# Reading the interface between a minibinder and RidA

The target is the bacterial enamine deaminase RidA. Its binding site is a mostly helical surface edged by loops, where small alanines lie among larger hydrophobic and charged side chains.

Target sequence: MPHLSPAIKTGSLLFLSGQLAFDENGEIHGDIEAQTALILAHQFKVLAEYGLSPESVVKTGVWITERNNFQKFDGAFARAFGDHLPTRSTVVSELALKEALVEIDLVASFEALTR

Starting minibinder, 67 residues: GPKKRALIIVYAERELTEEEKEELEKIIEKELKKLGVENVLFIFEKTEKGPSITFIDFDTGEIITIN

Backbone model:
């Protein structure tokens, strides 16, 4: 097990560790859209364990390995969040595993959001 | 809300043609409609791990895989 927690609650915030698109066999495969969808499904399941939902997300950190994947990534990200628009940083960078095309972390709030 | 955020990832052992993708979408949509699920988006992926279908419900985080 890596030396990390899936999530840590402090004050009114929940910080979620970055995730890669590991399938049920602990492997990563598929293109950027499939990887993005799987990561966000897993992250949303962690939120649900704390009684939160995707609408609770206030900040996202995103690393993609290639500029050319930005639009496909963004489309998959938008589908997962629907009408909710969290804040986001998206950066092009190598990732720790060769098969990984994207990594995403989240910060969510237990308090109602104001806009 | 009233709009569901869900998708199907179809994993196949070879690249599918556009015609094959359309046919699978029709078949899967027909089965999902029997269960009251409509307006699902599809992603098709190639895999060497055997064929499977993954359903994701983004509202709940539910993931169901059928091998």
């Amino acid at each position: 097990m890596p030396h990390l927690s899936p999530a840590i609650k402090t004050g009114s915030l929940l910080f979620l560790s970055g995730q890669l698109a590991f399938d049920e066999n602990g492997e990563i495969h598929g293109d950027i859209e499939a990887q993005t969808a799987l990561i966000l499904a897993h992250q949303f399941k962690v939120l649900a364990e704390y009684g939160l939902s995707p609408e609770s997300v206030v900040k996202t950190g995103v690393w993609i390995t290639e500029r050319n994947n930005f639009q496909k990534f963004d489309g998959a990200f938008a589908r997962a969040f629907g009408d909710h628009l969290p804040t986001r940083s998206t950066v092009v960078s190598e990732l720790a595993l060769k098969e990984a095309l994207v990594e995403i972390d989240l910060v969510a709030s237990f308090e109602a959001l104001t806009r | 809300g009233p709009k569901k955020r869900a998708l199907i990832i179809v994993y196949a052992e070879r690249e599918l043609t556009e015609e094959e993708k359309e046919e699978l979408e029709k078949i899967i949509e027909k089965e999902l409609k029997k269960l009251g699920v409509e307006n699902v988006l599809f992603i098709f992926e190639k895999t060497e791990k055997g064929p499977s279908i993954t359903f994701i419900d983004f509202d709940t985080g539910e993931i169901i895989t059928i091998n």

The binder meets this surface with its strands and loops. Every structure and every effect reported here rests on computation rather than measurement. Each trial makes one substitution in the reference, the best design so far, and the substitution is carried forward only if predicted binding improves.

## Trial 1: D59N

Binder Asp59 sits in a loop and grazes target Pro54. In the D59N variant, the predicted bond with the target is about as strong as in the reference. Asn59 is just as peripheral, and although binder Arg5 gains packing against target Ala80, the starting design remains the reference.

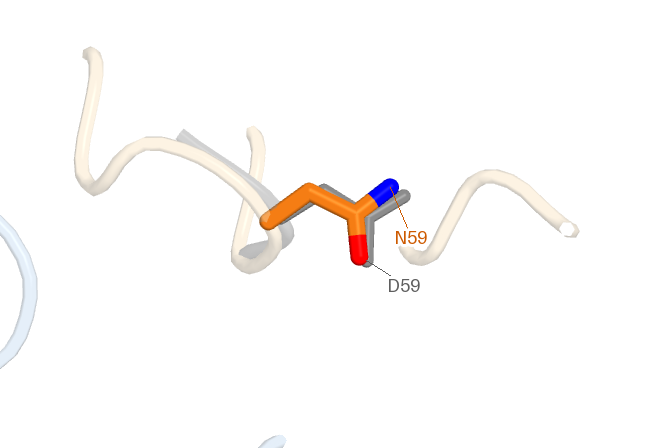
Close-up of D59N, with the old side chain gray and the new one orange; target residues, blue in other close-ups, are too distant to be drawn. The close-ups each come from a single predicted structure, whose polar contacts are dashed; some don't hold up in repeat predictions, and the text doesn't count them.

## Trial 2: K4R

Binder Lys4, also in a loop, has no lasting contact with the target. If K4R were made, binding would probably be compromised. The variant cannot be placed reliably on the target, and the contacts do not explain why this charge-preserving change hurts.

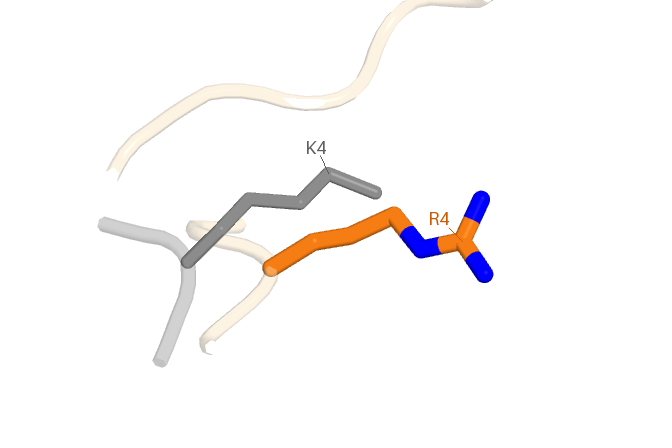
K4R, with no target residue near enough to draw.

## Trial 3: L7A

Leu7, on the binder's first strand, only brushes target Ala37. For the L7A variant, we'd expect binding to be far stronger than the reference's.

Ala7 still only brushes Ala37, but contacts shift elsewhere. Binder Ile9 gains target Leu38, binder Leu41 gains target Ala76, and the backbone of binder Val40 hydrogen-bonds to target Arg79, while binder Ile63 leaves target His42. The smaller side chain may let the strands settle better against the helices. L7A becomes part of the reference.

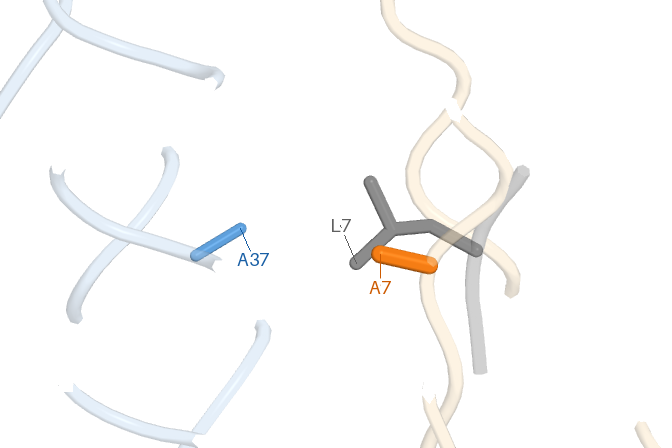
L7A beside target Ala37.

## Trial 4: I56E

Ile56, on the binder's third strand, rests against target Ala37, Leu38 and Ala41. The I56E form is predicted to grip the target less tightly. Glu56 keeps those partners and adds a hydrogen bond to the Leu38 backbone, but binder Ile9 loses target Ala34 and Leu38. Placing a charge on this nonpolar patch probably costs more than the hydrogen bond repays.

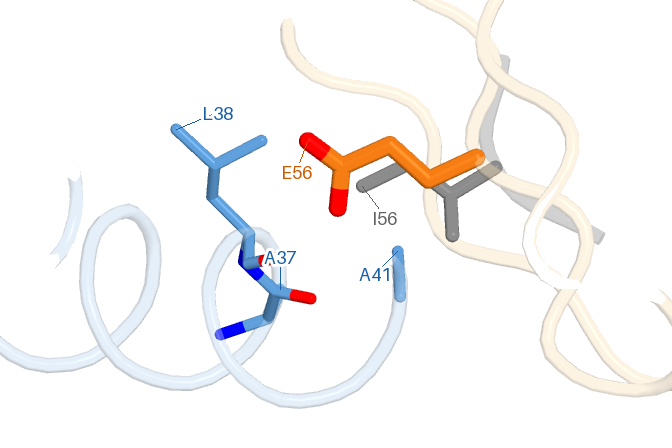
I56E with target Ala37, Leu38 and Ala41.

## Trial 5: F58L

Phe58 reaches from a binder loop to target Ala37, Phe44 and Ala80. The F58L variant is computed to bind less strongly than the reference. Leu58 retains Phe44 and Ala80 but misses Ala37, and binder Arg5 loses its packing and hydrogen bond with target Phe81. Leucine is hydrophobic too, but apparently covers less of the patch than the ring does.

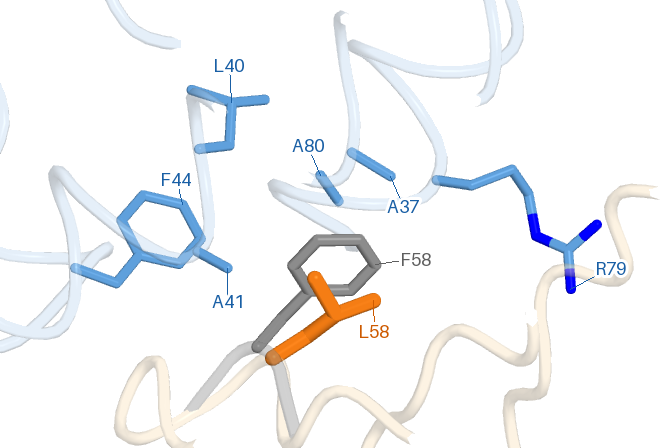
F58L among target residues including Ala37, Phe44 and Ala80.

## Trial 6: L41V

Leu41, on the binder's second strand, lies against target Ala76 and Arg79. In the L41V variant, the modelled bond with the target is weaker than in the reference.

Val41 keeps only Arg79. Binder Ile63 gains packing, but the losses include the hydrogen bond from binder Val40 to target Arg79 and the contact of binder Ile9 with target Leu38. Valine may be too short to reach Ala76.

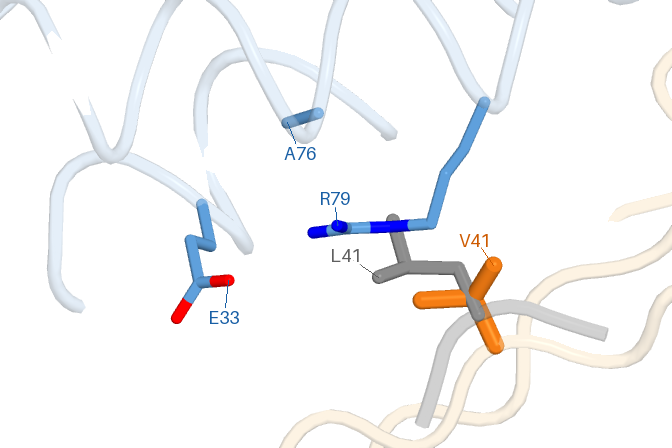
L41V with target Glu33, Ala76 and Arg79.

## Trial 7: I43H

Further along that strand, binder Ile43 covers target Glu33 and Ala34. If I43H were made, binding would probably be severely compromised. No dependable bound arrangement emerges, so the new contacts are unknown. A flat, polar ring is plausibly a poor replacement for an aliphatic side chain fitted against a helix.

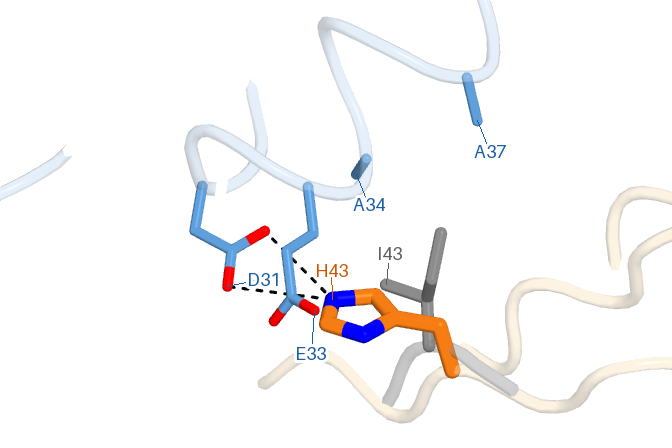
I43H with target Asp31, Glu33, Ala34 and Ala37.

## Trial 8: L41I

This substitution changes the shape but not the size of binder Leu41, which touches target Ala76 and Arg79. For the L41I variant, we'd expect weaker binding than the reference's.

Ile41 loses Ala76, and binder Ile9 and Ile56 both lose target Leu38, though binder Ile63 regains target His42. Isoleucine and valine both branch next to the backbone, which suggests that shape and reach matter here beyond hydrophobicity.

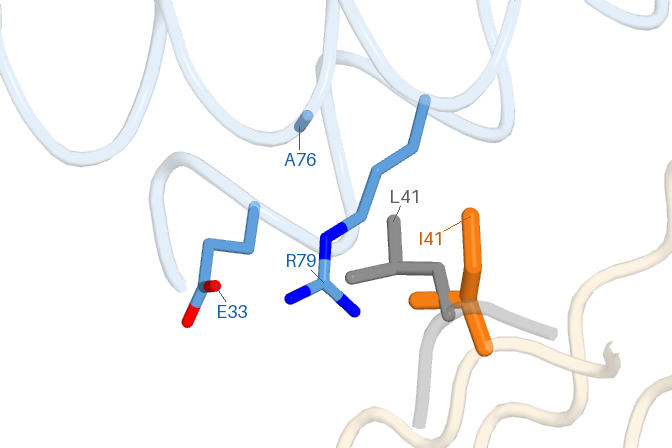
L41I with target Glu33, Ala76 and Arg79.

## Trial 9: F58D

Here aspartate replaces the binder ring that contacts target Ala37, Phe44 and Ala80. The F58D form is predicted to hold the target far less tightly, and its position on the surface is uncertain. The likely cost is twofold: hydrophobic packing disappears, and a charge faces nonpolar residues.

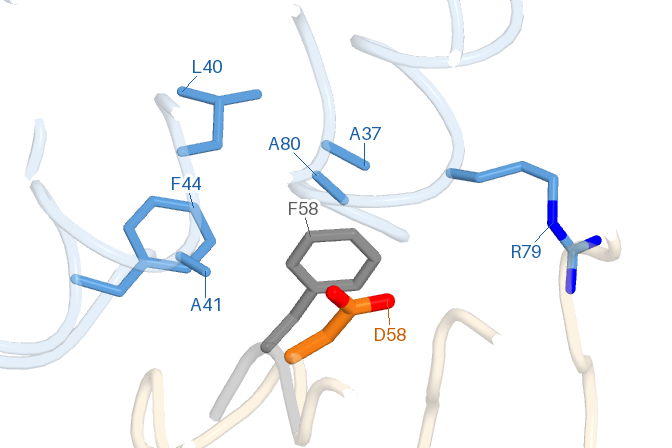
F58D among target residues including Ala37, Phe44 and Ala80.

## Trial 10: F58A

Alanine trims binder Phe58 to a methyl group, taking the ring off the same three target residues without adding charge. The F58A variant is computed to bind far less strongly than the reference. Again there is no trustworthy placement. Losing bulk alone appears very costly, which fits the milder penalty for leucine.

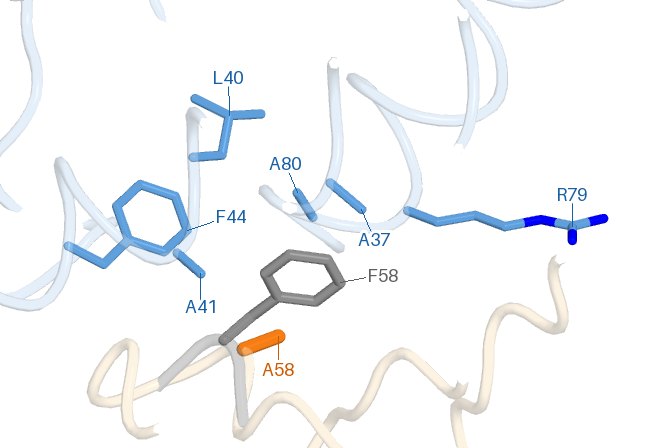
F58A among target residues including Ala37, Phe44 and Ala80.

## Trial 11: G61Q

Gly61, on the binder's fourth strand, makes glancing contact with target Ala41, Phe44 and Lys45. In the G61Q variant, the predicted association is weaker than in the reference.

Gln61 lies against target Phe44, Lys45 and Ala48, and binder Phe58 and Ile63 also gain contacts. However, binder Ile9 and Ile56 come away from target Leu38. The added side chain may tilt the binder, trading central packing for less useful contacts.

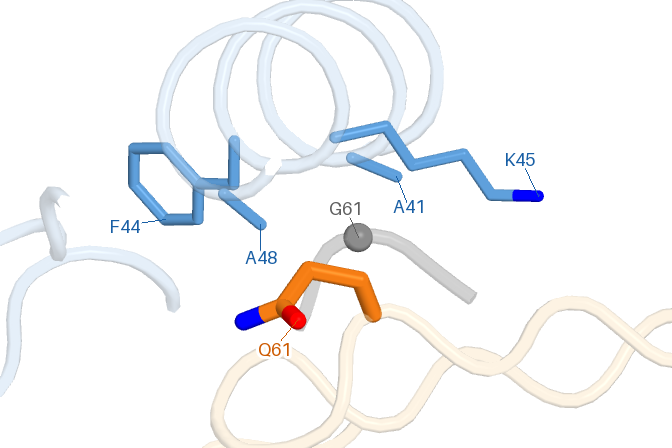
G61Q with target Ala41, Phe44, Lys45 and Ala48.

## Trial 12: E45M

Glu45, on the binder's second strand, touches target Gly30 and Ala34 and hydrogen-bonds to the backbone of target Asp31. If E45M were made, binding would be expected to suffer. Met45 retains only Gly30, and binder Ile56 loses target Leu38. The carboxylate probably anchors the strand to this target loop in a way methionine cannot.

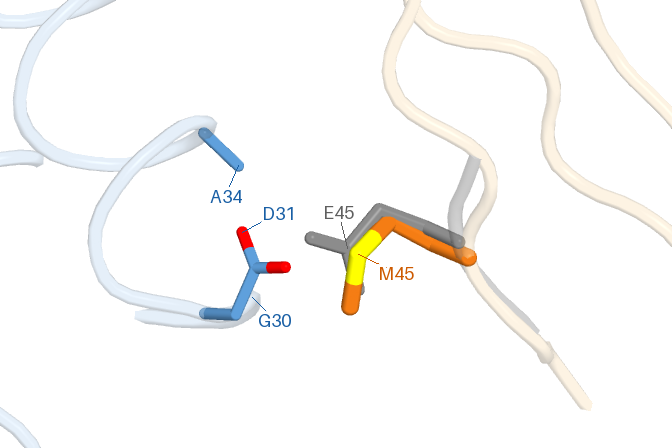
E45M with target Gly30, Asp31 and Ala34.

## Trial 13: N39D

Asn39, also on the binder's second strand, scarcely reaches target Arg79. For the N39D variant, we'd expect binding to be stronger than the reference's.

Asp39 forms a salt bridge with Arg79, while binder Arg5 loses its hydrogen bond to the backbone of target Phe81. Adding a complementary charge with almost no change in shape probably accounts for the gain. N39D joins L7A in the reference.

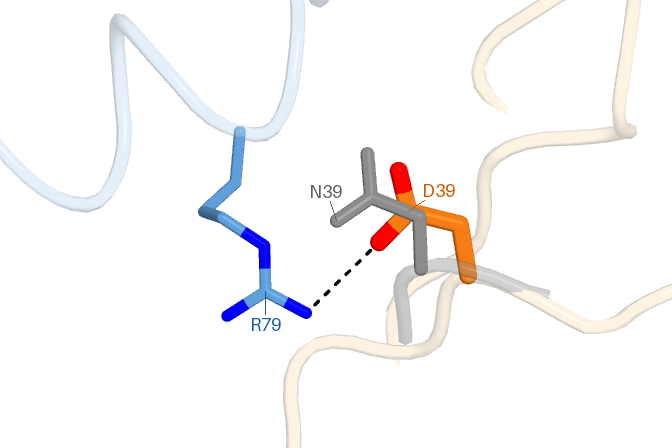
N39D beside target Arg79.

## Trial 14: G61W

Tryptophan now replaces binder Gly61, which skims target Ala41, Phe44 and Lys45. The G61W form is predicted to grip the target far less tightly. It has no reliable bound structure to inspect. Together with the glutamine result, this suggests that there is little room here and that the penalty grows with size.

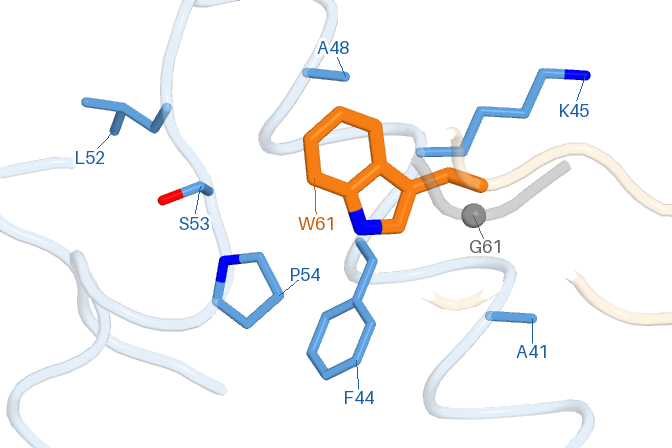
G61W among target residues including Ala41, Phe44, Lys45 and Ala48.

## Trial 15: L41Y

This substitution puts an aromatic ring where binder Leu41 meets target Ala76 and Arg79. The L41Y variant is computed to bind about as strongly as the reference.

Tyr41 keeps both contacts and hydrogen-bonds to target Glu33, and binder Glu45 gains packing with target Asp31. Retaining Ala76 may be why tyrosine is tolerated where valine and isoleucine are not. The extra contacts bring no clear benefit, so leucine stays.

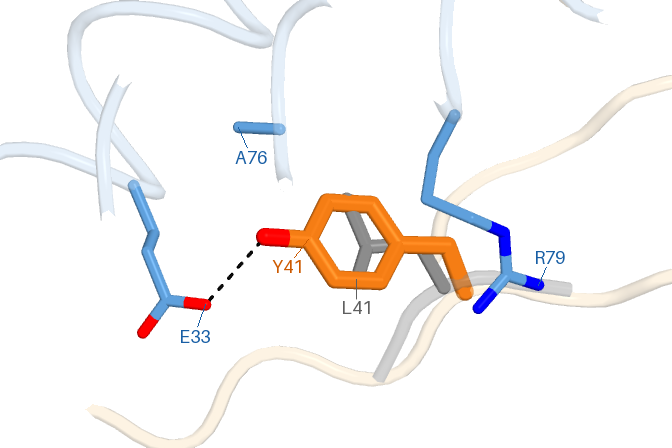
L41Y with target Glu33, Ala76 and Arg79.

## Trial 16: D59N

D59N returns, now in a reference carrying L7A and N39D, where binder Asp59 still grazes target Pro54. In this variant, the predicted bond with the target is stronger than in the reference.

Asn59 remains marginal, but binder Pro2 gains contact with target Glu55, and binder Arg5 with target Gly82. The local contacts do not explain the improvement. Since the same substitution is neutral in Trial 1, its effect seems to depend on the rest of the sequence. D59N is carried forward.

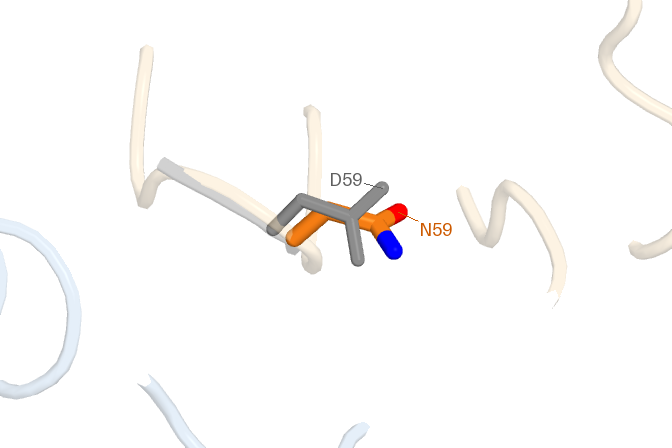
D59N, with no target residue near enough to draw.

## What the target wants

The best design carries L7A, N39D and D59N. It is predicted to bind far better than the start, and its interface is modelled with confidence.

Final sequence: GPKKRAAIIVYAERELTEEEKEELEKIIEKELKKLGVEDVLFIFEKTEKGPSITFIDFNTGEIITIN

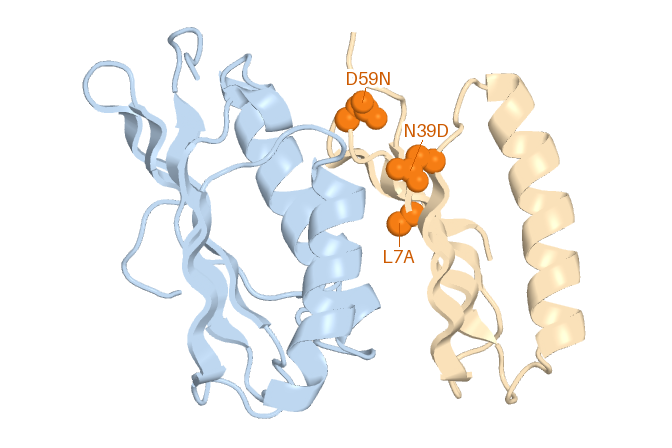
The final complex, with the target pale blue, the binder pale orange and the side chains changed by L7A, N39D and D59N as orange spheres.

The predictions favor a hydrophobic center. Binder Ile9, Ile43, Ile56 and Ile63 cover the helical stretch from target Glu33 to Ala41, and binder Phe58 spans target Ala37, Phe44, Arg79 and Ala80. Binder position 58 does best with its large aromatic ring, and position 41 with leucine or tyrosine, which reach target Ala76.

Around this center, they favor matched polar partners: binder Asp39 for target Arg79, and binder Glu45 for the backbone of target Asp31. Binder Arg5 and Lys49 also form modelled salt bridges, with target Glu55 and Glu27 respectively, though no trial changes either. Elsewhere in the binder, the preference is for small residues, Ala7 and Gly61, for lysine over arginine at 4, and for Asn59 once Ala7 and Asp39 are present.

The predictions argue against polar or charged replacements at binder positions 43, 56 and 58, a smaller side chain at 58, branching next to the backbone at 41, and bulk at 7 or 61, even when that bulk adds contacts.